Client: The site I'm looking at has a phenylalanine on one of its loops, with a nanobody gathered around it. The target is a Kazal-like domain-containing protein from Roseibacillus sp., possibly just one domain of it.

Target: MAAAAGVNILQQGKCLLEGECNTNADCDAADYCFSEDGCNRQGVCQPRPQFCTREFRPVCGCDGRTYSNACAAARAGVNVASEGECPLVRGP

Starting nanobody: QVQLQESGGGLVQPGGSLRLSCAASGSPKGIASNGWYRQAPGKQREQVATIVSHGVALYADSVKGRFTISRDNAKNTVYLQMNSLKPEDTAVYYCNAYIFESGGSPGISWGQGTQVTVSS

Structure prediction before any mutation:
Amino acid sequence: MAAAAGVNILQQGKCLLEGECNTNADCDAADYCFSEDGCNRQGVCQPRPQFCTREFRPVCGCDGRTYSNACAAARAGVNVASEGECPLVRGP
Amino acid sequence: QVQLQESGGGLVQPGGSLRLSCAASGSPKGIASNGWYRQAPGKQREQVATIVSHGVALYADSVKGRFTISRDNAKNTVYLQMNSLKPEDTAVYYCNAYIFESGGSPGISWGQGTQVTVSS
């Protein structure tokens, strides 16, 4: 449902449930579409961290890239597919 | 399953200090990091500080040297010590936790917010 149905999205009411999203494009540029249920799922807009520590607790992002920690994935606007480094991709 | 409760906000004069607390309850196992964000009226939310479970902390440039984030693992509580407060620090302060437990889904929990007002 679109918030543009005759009302302002922030204060005037809206058609969509506030903060819901299907992709990052549904959120402000400083936010991303966070989903607890993994990749390619409906989520809630969450702020991107502006800075992260260098702690090494790797996660595999839904984009197939390994991030040094969950904060780094969130900063990139990428949901976490699994803990740990992404599996090696080696075909026959 | 992790619930966060902020406290310690209030009205303070410029140059004063406040200490915010963020107590975690429920199942705090798996918290990978905690953070503080703030939002002033008419502004976007901004990250103020973050701390990982090992105690490493980072701060926004606007608060470095004035604010200190710390964590008491025994009490499952994160603190934000705010010194040398300025009117521009006036905002609602929110704590959060990034949860990443083995075999489970990643999660983010937020507190309800606590108002800090710095007024001359």

How do they fit together?

Consultant: All the structures and outcomes here are computed, and none is measured. Numbering runs sequentially along each chain, with no antibody scheme. That phenylalanine is the target's Phe51, and the nanobody meets it with Gln47, Thr50, Leu58 and Ala60. CDR2 continues over target Thr53 and Glu55, while CDR3 covers strand residues including Phe34, Val59 and Glu83. Each variant mutates the nanobody and is compared with the parent sequence, meaning the best design so far.

Client: What does Thr50→Tyr do? This CDR2 threonine lies against target Phe51.

Consultant: Predicted binding is weaker, and no reliable pose emerges. An aromatic pair might sound attractive, but tyrosine may be too bulky for the space beside Phe51.

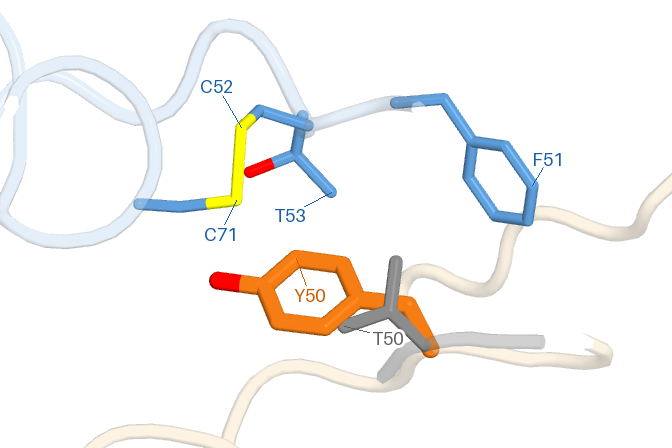
Thr50→Tyr near target Phe51, Cys52, Thr53 and Cys71, with the old side chain gray, the new one orange and target residues blue. The close-ups each come from a single predicted structure, whose polar contacts are dashed; a bond that most other predictions lack is treated as absent in the text.

Client: And Thr50→Ile + Ser53→Lys? Ser53, also in CDR2, only grazes target Glu55 and Arg57.

Consultant: It scores far below the parent sequence, with no trustworthy placement. Isoleucine keeps threonine's branching but drops its hydroxyl, and lysine brings positive charge near Arg57. Either could be responsible.

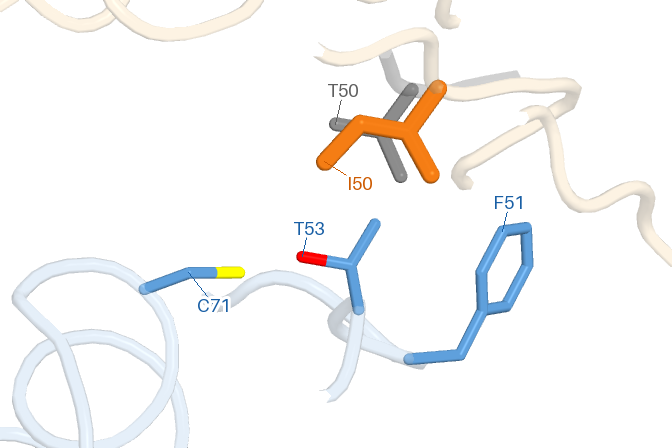
Thr50→Ile near target Phe51, Thr53 and Cys71.

Client: In CDR3, Tyr98 brushes target Pro47, Pro49 and Ala74, and Ile108 rests on Phe34 and Gln46. How does Tyr98→Arg + Ile108→Leu fare?

Consultant: The pair is predicted to be strongly deleterious, and the binding mode becomes uncertain. Arginine seems ill suited to those nonpolar neighbors, though the differently branched leucine could contribute.

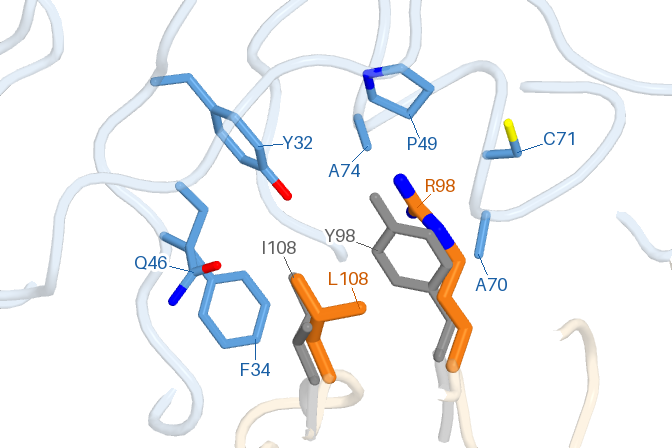
Tyr98→Arg + Ile108→Leu overlaid on the parent pose, near target Tyr32, Phe34, Gln46, Pro49 and Ala74.

Client: What about Val52→His + Ser53→Tyr? The valine sits on target Thr53 and Glu55, near the serine's light contact.

Consultant: That comes out behind in the prediction, without a dependable pose. Adjacent rings might crowd CDR2 where it meets the target loop, but their effects can't be separated.

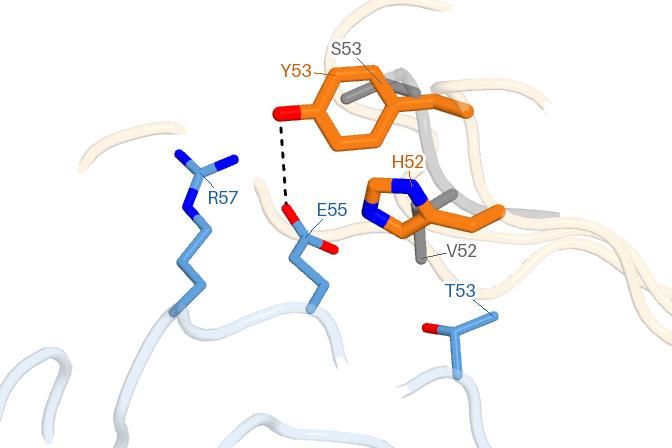
Val52→His + Ser53→Tyr near target Thr53, Glu55 and Arg57.

Client: Suppose Ile108→Arg alone replaces the side chain on target Phe34 and Gln46?

Consultant: The variant scores below the parent sequence and has no convincing pose. A long, charged side chain is probably a poor substitute for compact hydrocarbon against Phe34.

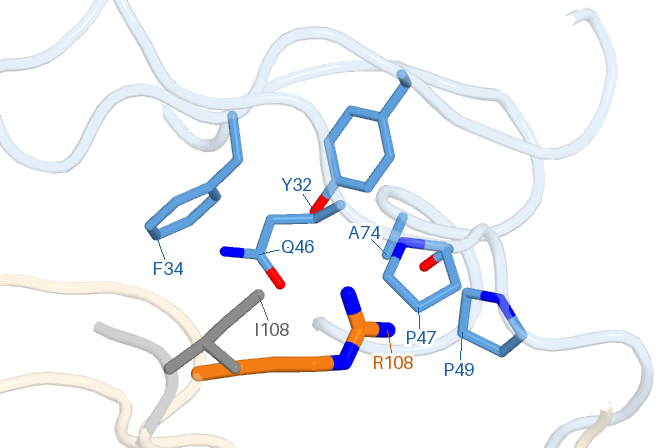
Ile108→Arg overlaid on the parent pose, near target Tyr32, Phe34, Gln46 and Pro47.

Client: Ser102 in CDR3 hydrogen-bonds to target Glu83. What happens with Ser102→Thr?

Consultant: It is predicted to be neutral. Threonine hardly reaches Glu83, and the nanobody's Ser105 loses a hydrogen bond to the target's Glu36 backbone. Its Phe100 also trades target Val80 and Ser82 for Arg57. Those hydrogen bonds appear dispensable, perhaps because water can replace them.

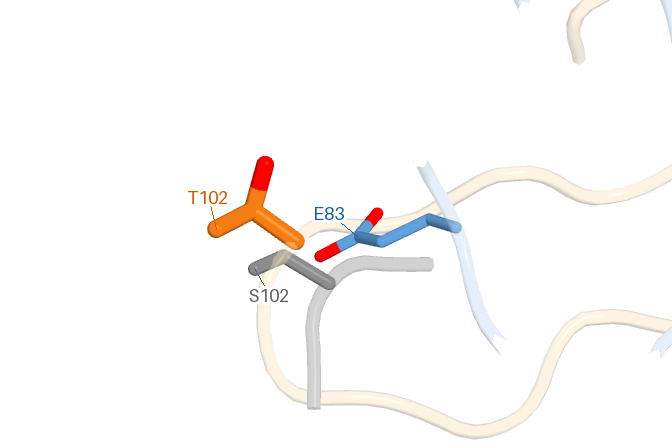
Ser102→Thr beside target Glu83.

Client: And Ile108→Pro, at that same contact with target Phe34 and Gln46?

Consultant: Predicted binding is about unchanged, so isoleucine stays. Proline keeps Phe34 but lets go of Gln46. Elsewhere, the nanobody's Ala32 and Tyr98 gain packing while Val56 and Phe100 lose some. A compact nonpolar side chain may be enough here.

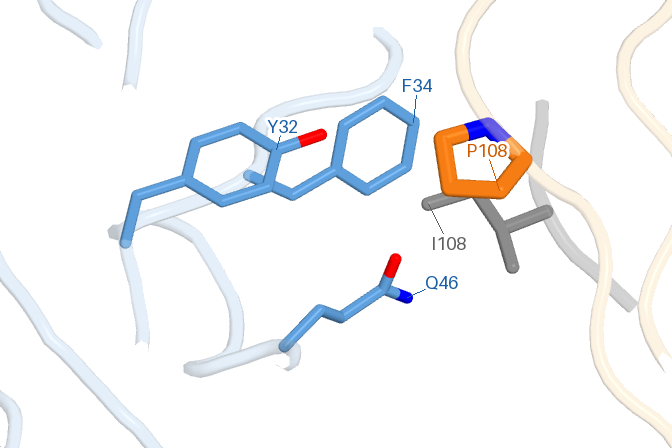
Ile108→Pro near target Tyr32, Phe34 and Gln46.

Client: Ser53 makes only slight contact with target Glu55 and Arg57, as does Tyr98 with Pro47, Pro49 and Ala74. What of Ser53→Ala + Tyr98→Gly?

Consultant: Predicted binding is much weaker, and the nanobody has no well-defined position. Such light contacts don't explain that. Tyr98 might support CDR3's shape, which glycine would loosen, but the alanine can't be excluded.

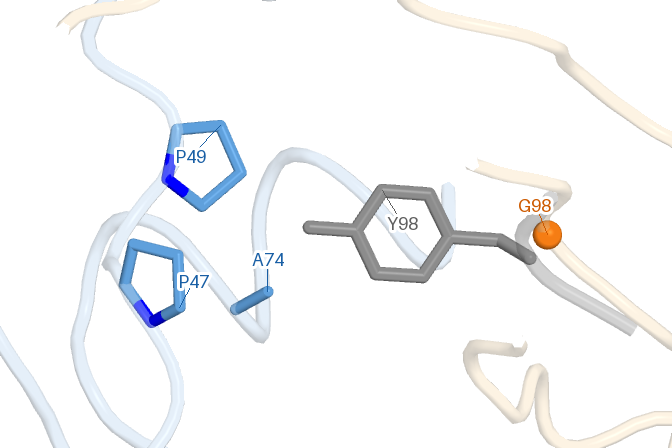
Tyr98→Gly overlaid on the parent pose, near target Pro47, Pro49 and Ala74.

Client: How about Thr50→Gly + Phe100→Gly? Thr50 meets target Phe51, and Phe100 in CDR3 covers Val59, Val80, Ser82 and Glu83.

Consultant: This falls far behind in the prediction, leaving no credible pose. Glycine has no side chain, so the variant presumably loses packing on both patches at once.

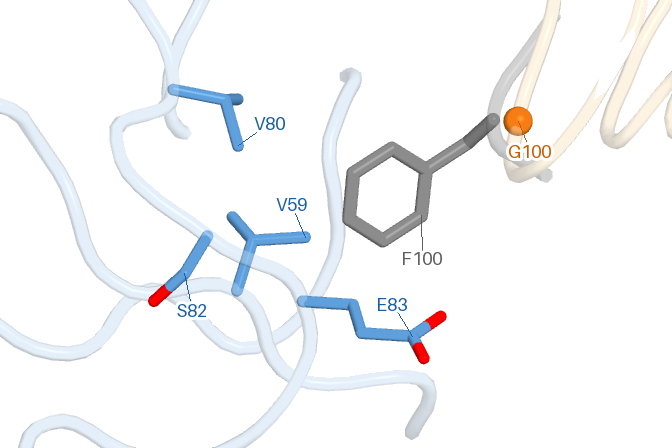
Phe100→Gly overlaid on the parent pose, near target Val59, Val80, Ser82 and Glu83.

Client: And Phe100→Trp + Pro106→Ile? The proline, also in CDR3, shares target Val80 with that phenylalanine.

Consultant: Predicted binding is much stronger, and this becomes the parent sequence. Trp100 lies against target Arg57, Val59 and Glu83, while Ile106 reaches Ala70 as well as Val80. The nanobody's Gly104 gains a backbone-to-backbone hydrogen bond with Glu83 as Ser102 loses its bond to that residue. The larger side chains probably cover this partly nonpolar patch better, though the credit belongs to the pair.

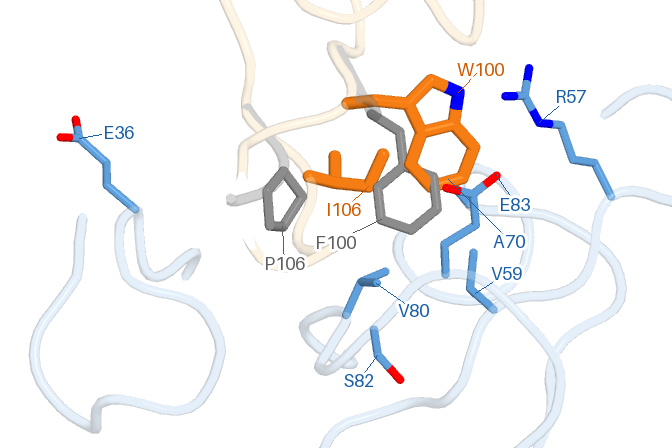
Phe100→Trp + Pro106→Ile near target Arg57, Val59, Ala70, Val80 and Glu83.

Client: What does Val52→Lys + Tyr59→Leu do? In CDR2, Val52 rests on target Thr53 and Glu55, and Tyr59 skims Phe51.

Consultant: It scores far below the parent sequence. The nanobody adopts a different pose, with Lys52 forming a salt bridge to target Asp31 and touching Pro47, and Leu59 grazing Glu18. Lysine might have been expected to pair with Glu55, but the new salt bridge seems to come at the cost of the earlier fit.

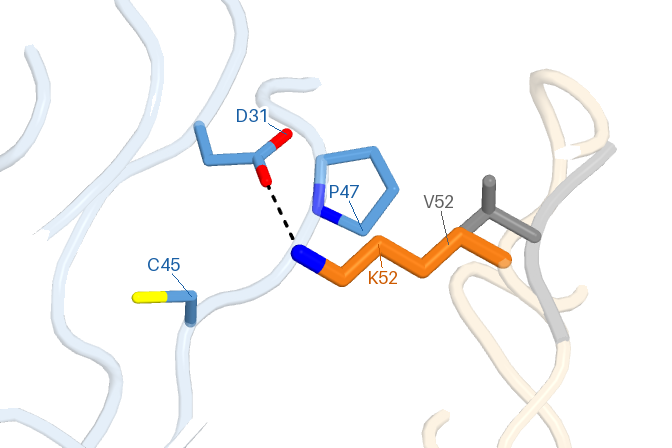
Val52→Lys near target Asp31, Cys45 and Pro47, with the old binder overlaid on the new pose.

Client: Leu58 in CDR2 lies along target Phe51, Cys52 and Thr53. What about Leu58→Glu?

Consultant: That is predicted to be beneficial, so Glu58 is carried forward. It keeps the same partners, while framework Arg45 gains a salt bridge to target Asp31. Glutamate's methylenes may supply the packing while its charge stays in water. The local contacts alone don't explain the gain.

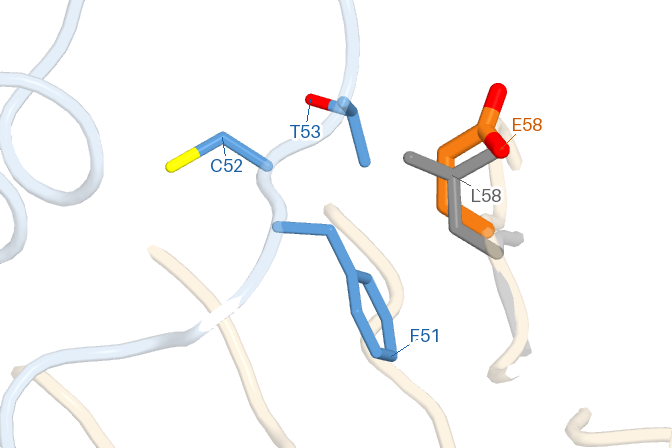
Leu58→Glu beside target Phe51, Cys52 and Thr53.

Client: And Val56→Ser, where CDR2 leans on target Thr53?

Consultant: The variant scores level with the parent sequence, which keeps its valine. Serine scarcely touches Thr53, suggesting that this packing contributes little.

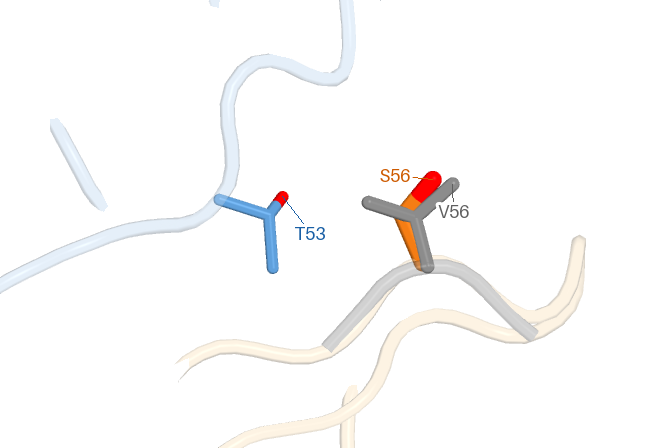
Val56→Ser beside target Thr53.

Client: How does Tyr59→Ile fare, given the tyrosine's glancing contact with target Phe51?

Consultant: It comes out about even in the prediction and isn't kept. Isoleucine is just as peripheral, although the nanobody's Thr50 picks up target Cys52. An aromatic ring seems unnecessary at this position.

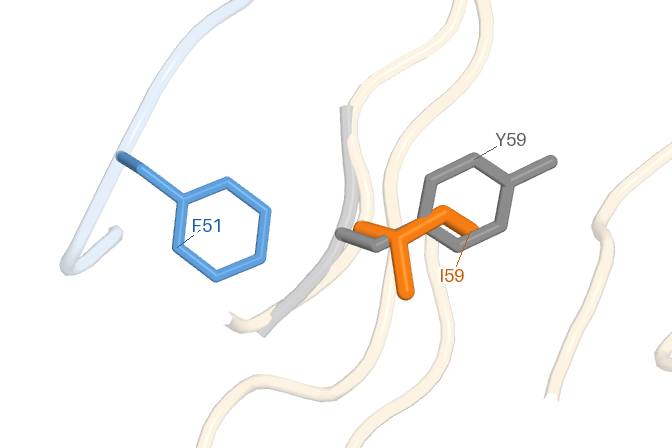
Tyr59→Ile beside target Phe51.

Client: Gly104 has its backbone bond to target Glu83, and Ile108 still sits on Phe34 and Gln46. What happens with Gly104→Ser + Ile108→His?

Consultant: Together they are predicted to be strongly deleterious. Histidine keeps isoleucine's partners, but Ser104 loses the bond and only brushes target Ala81, Ser82 and Glu83. The nanobody's Ile106 also leaves Ala70. The loop may need glycine's flexibility, or histidine may be too polar for Phe34.

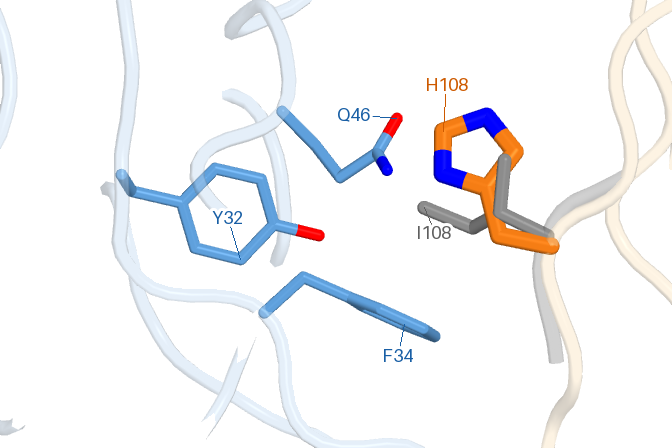
Ile108→His near target Tyr32, Phe34 and Gln46.

Client: And Gly104→Ser + Ile108→Glu, starting from those same contacts?

Consultant: Predicted binding is again much weaker. Here Ser104 keeps the backbone bond and meets target Ser82, while Glu108 retains the packing and adds a hydrogen bond to Tyr32. However, the nanobody's Arg45 loses its salt bridge, and Glu58 slips off Cys52. A lost backbone bond therefore can't explain both variants. Each combines Ser104 with a more polar residue at 108, so either remains suspect.

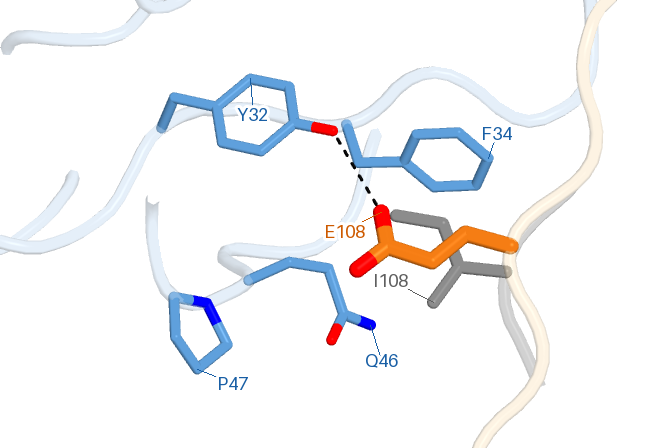
Ile108→Glu near target Tyr32, Phe34, Gln46 and Pro47.

Client: What about Thr50→Pro + Tyr59→Phe? Thr50 presses on target Phe51, which Tyr59 only skims.

Consultant: The variant comes out far behind in the prediction. Pro50 contacts target Phe51, Cys52 and Thr53, Phe59 stays marginal, and the pose shifts. CDR3 gains contacts, but framework Gln47 loses its packing and backbone hydrogen bond with target Gln50, and Val56 leaves Thr53. Since position 59 tolerates isoleucine, proline is the likelier cause, perhaps by distorting its strand.

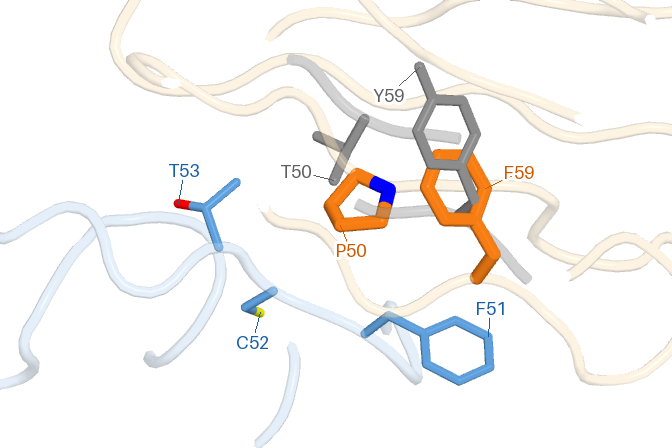
Thr50→Pro + Tyr59→Phe near target Phe51, Cys52 and Thr53.

Client: Ser33 in CDR1 has no consistent target contact, and Gly107 in CDR3 grazes target Phe34 and Glu36. What does Ser33→Phe + Gly107→Asn do?

Consultant: It scores above the parent sequence and takes its place. Phe33 settles against target Pro49, Ala70 and Cys71, while Asn107 remains peripheral. The nanobody's Tyr98 gains a hydrogen bond to target Tyr32, Thr50 reaches Cys52, and Trp100 exchanges Arg57 for Val80. Ile106 gives up Ala70, and the Gly104 backbone bond disappears. Covering a nonpolar patch with a ring is a plausible reason, though neither mutation appears alone.

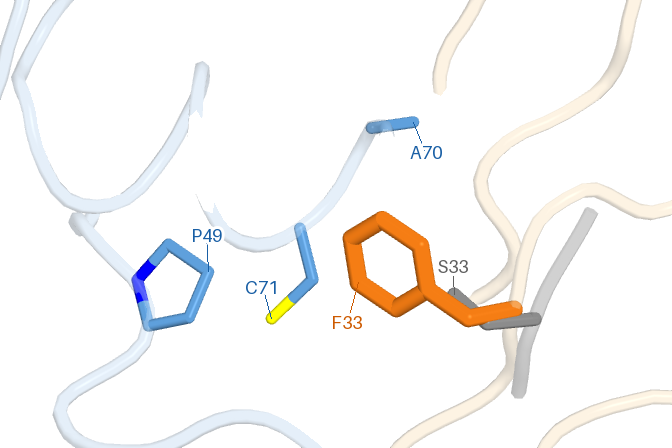
Ser33→Phe near target Pro49, Ala70 and Cys71, with the old binder overlaid on the new pose.

Client: And His54→Arg + Trp100→Gly? His54 in CDR2 now only brushes target Glu55, and Trp100 covers Val59, Val80 and Glu83.

Consultant: The predicted effect is strongly deleterious. Arg54 sits close to the like charge of target Arg57, Gly100 retains just a trace of contact with Glu83, and the nanobody's Tyr98 loses its bond to Tyr32. Ile106 picks up target Phe34, but repulsion and the missing ring could each outweigh that.

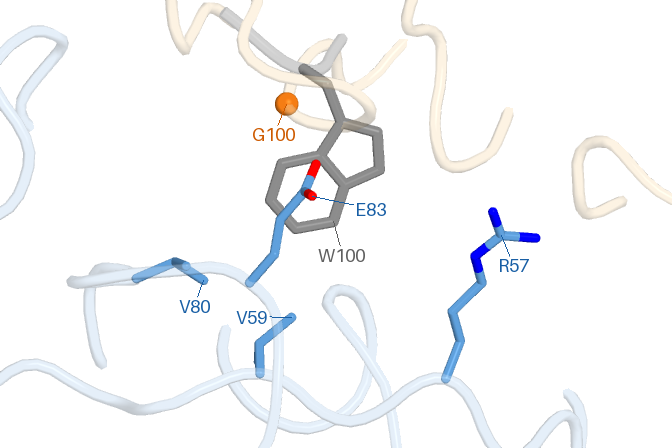
Trp100→Gly near target Arg57, Val59, Val80 and Glu83.

Client: Which design is best overall?

Consultant: The one carrying Ser33→Phe + Leu58→Glu + Phe100→Trp + Pro106→Ile + Gly107→Asn. Its predicted binding is much stronger than the starting nanobody's, and its interface is modeled with confidence.

Final nanobody: QVQLQESGGGLVQPGGSLRLSCAASGSPKGIAFNGWYRQAPGKQREQVATIVSHGVAEYADSVKGRFTISRDNAKNTVYLQMNSLKPEDTAVYYCNAYIWESGGSINISWGQGTQVTVSS

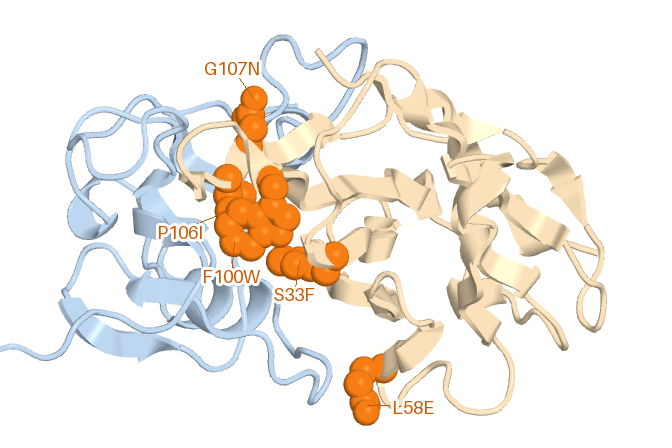
The whole final complex, with the target pale blue, the binder pale orange and side chains that differ from the start as orange spheres.

Client: So what does this target want from a binder?

Consultant: The predictions favor a close fit around the target's Phe51 loop, with nanobody Gln47 bonding to its backbone, modest side chains such as Thr50 and Val52, and glutamate over leucine at 58. They favor broad nonpolar coverage nearby: a large aromatic at 100 and isoleucine at 106 over the target's Val59 and Val80 patch, phenylalanine at 33 against Pro49, Ala70 and Cys71, and a compact nonpolar residue at 108 on Phe34. In the model, the nanobody's Arg45, Tyr98 and Trp110 add polar links to target Asp31, Tyr32 and Gln46, respectively. Positions 56, 59 and 102 look more forgiving.

The predictions disfavor tyrosine at 50 and arginine at 108. With less certainty, since the mutations come in pairs, they also disfavor other replacements at 50, large residues at 52, removing the rings at 98 or 100, serine at 104, histidine or glutamate at 108, and positive charge near target Arg57.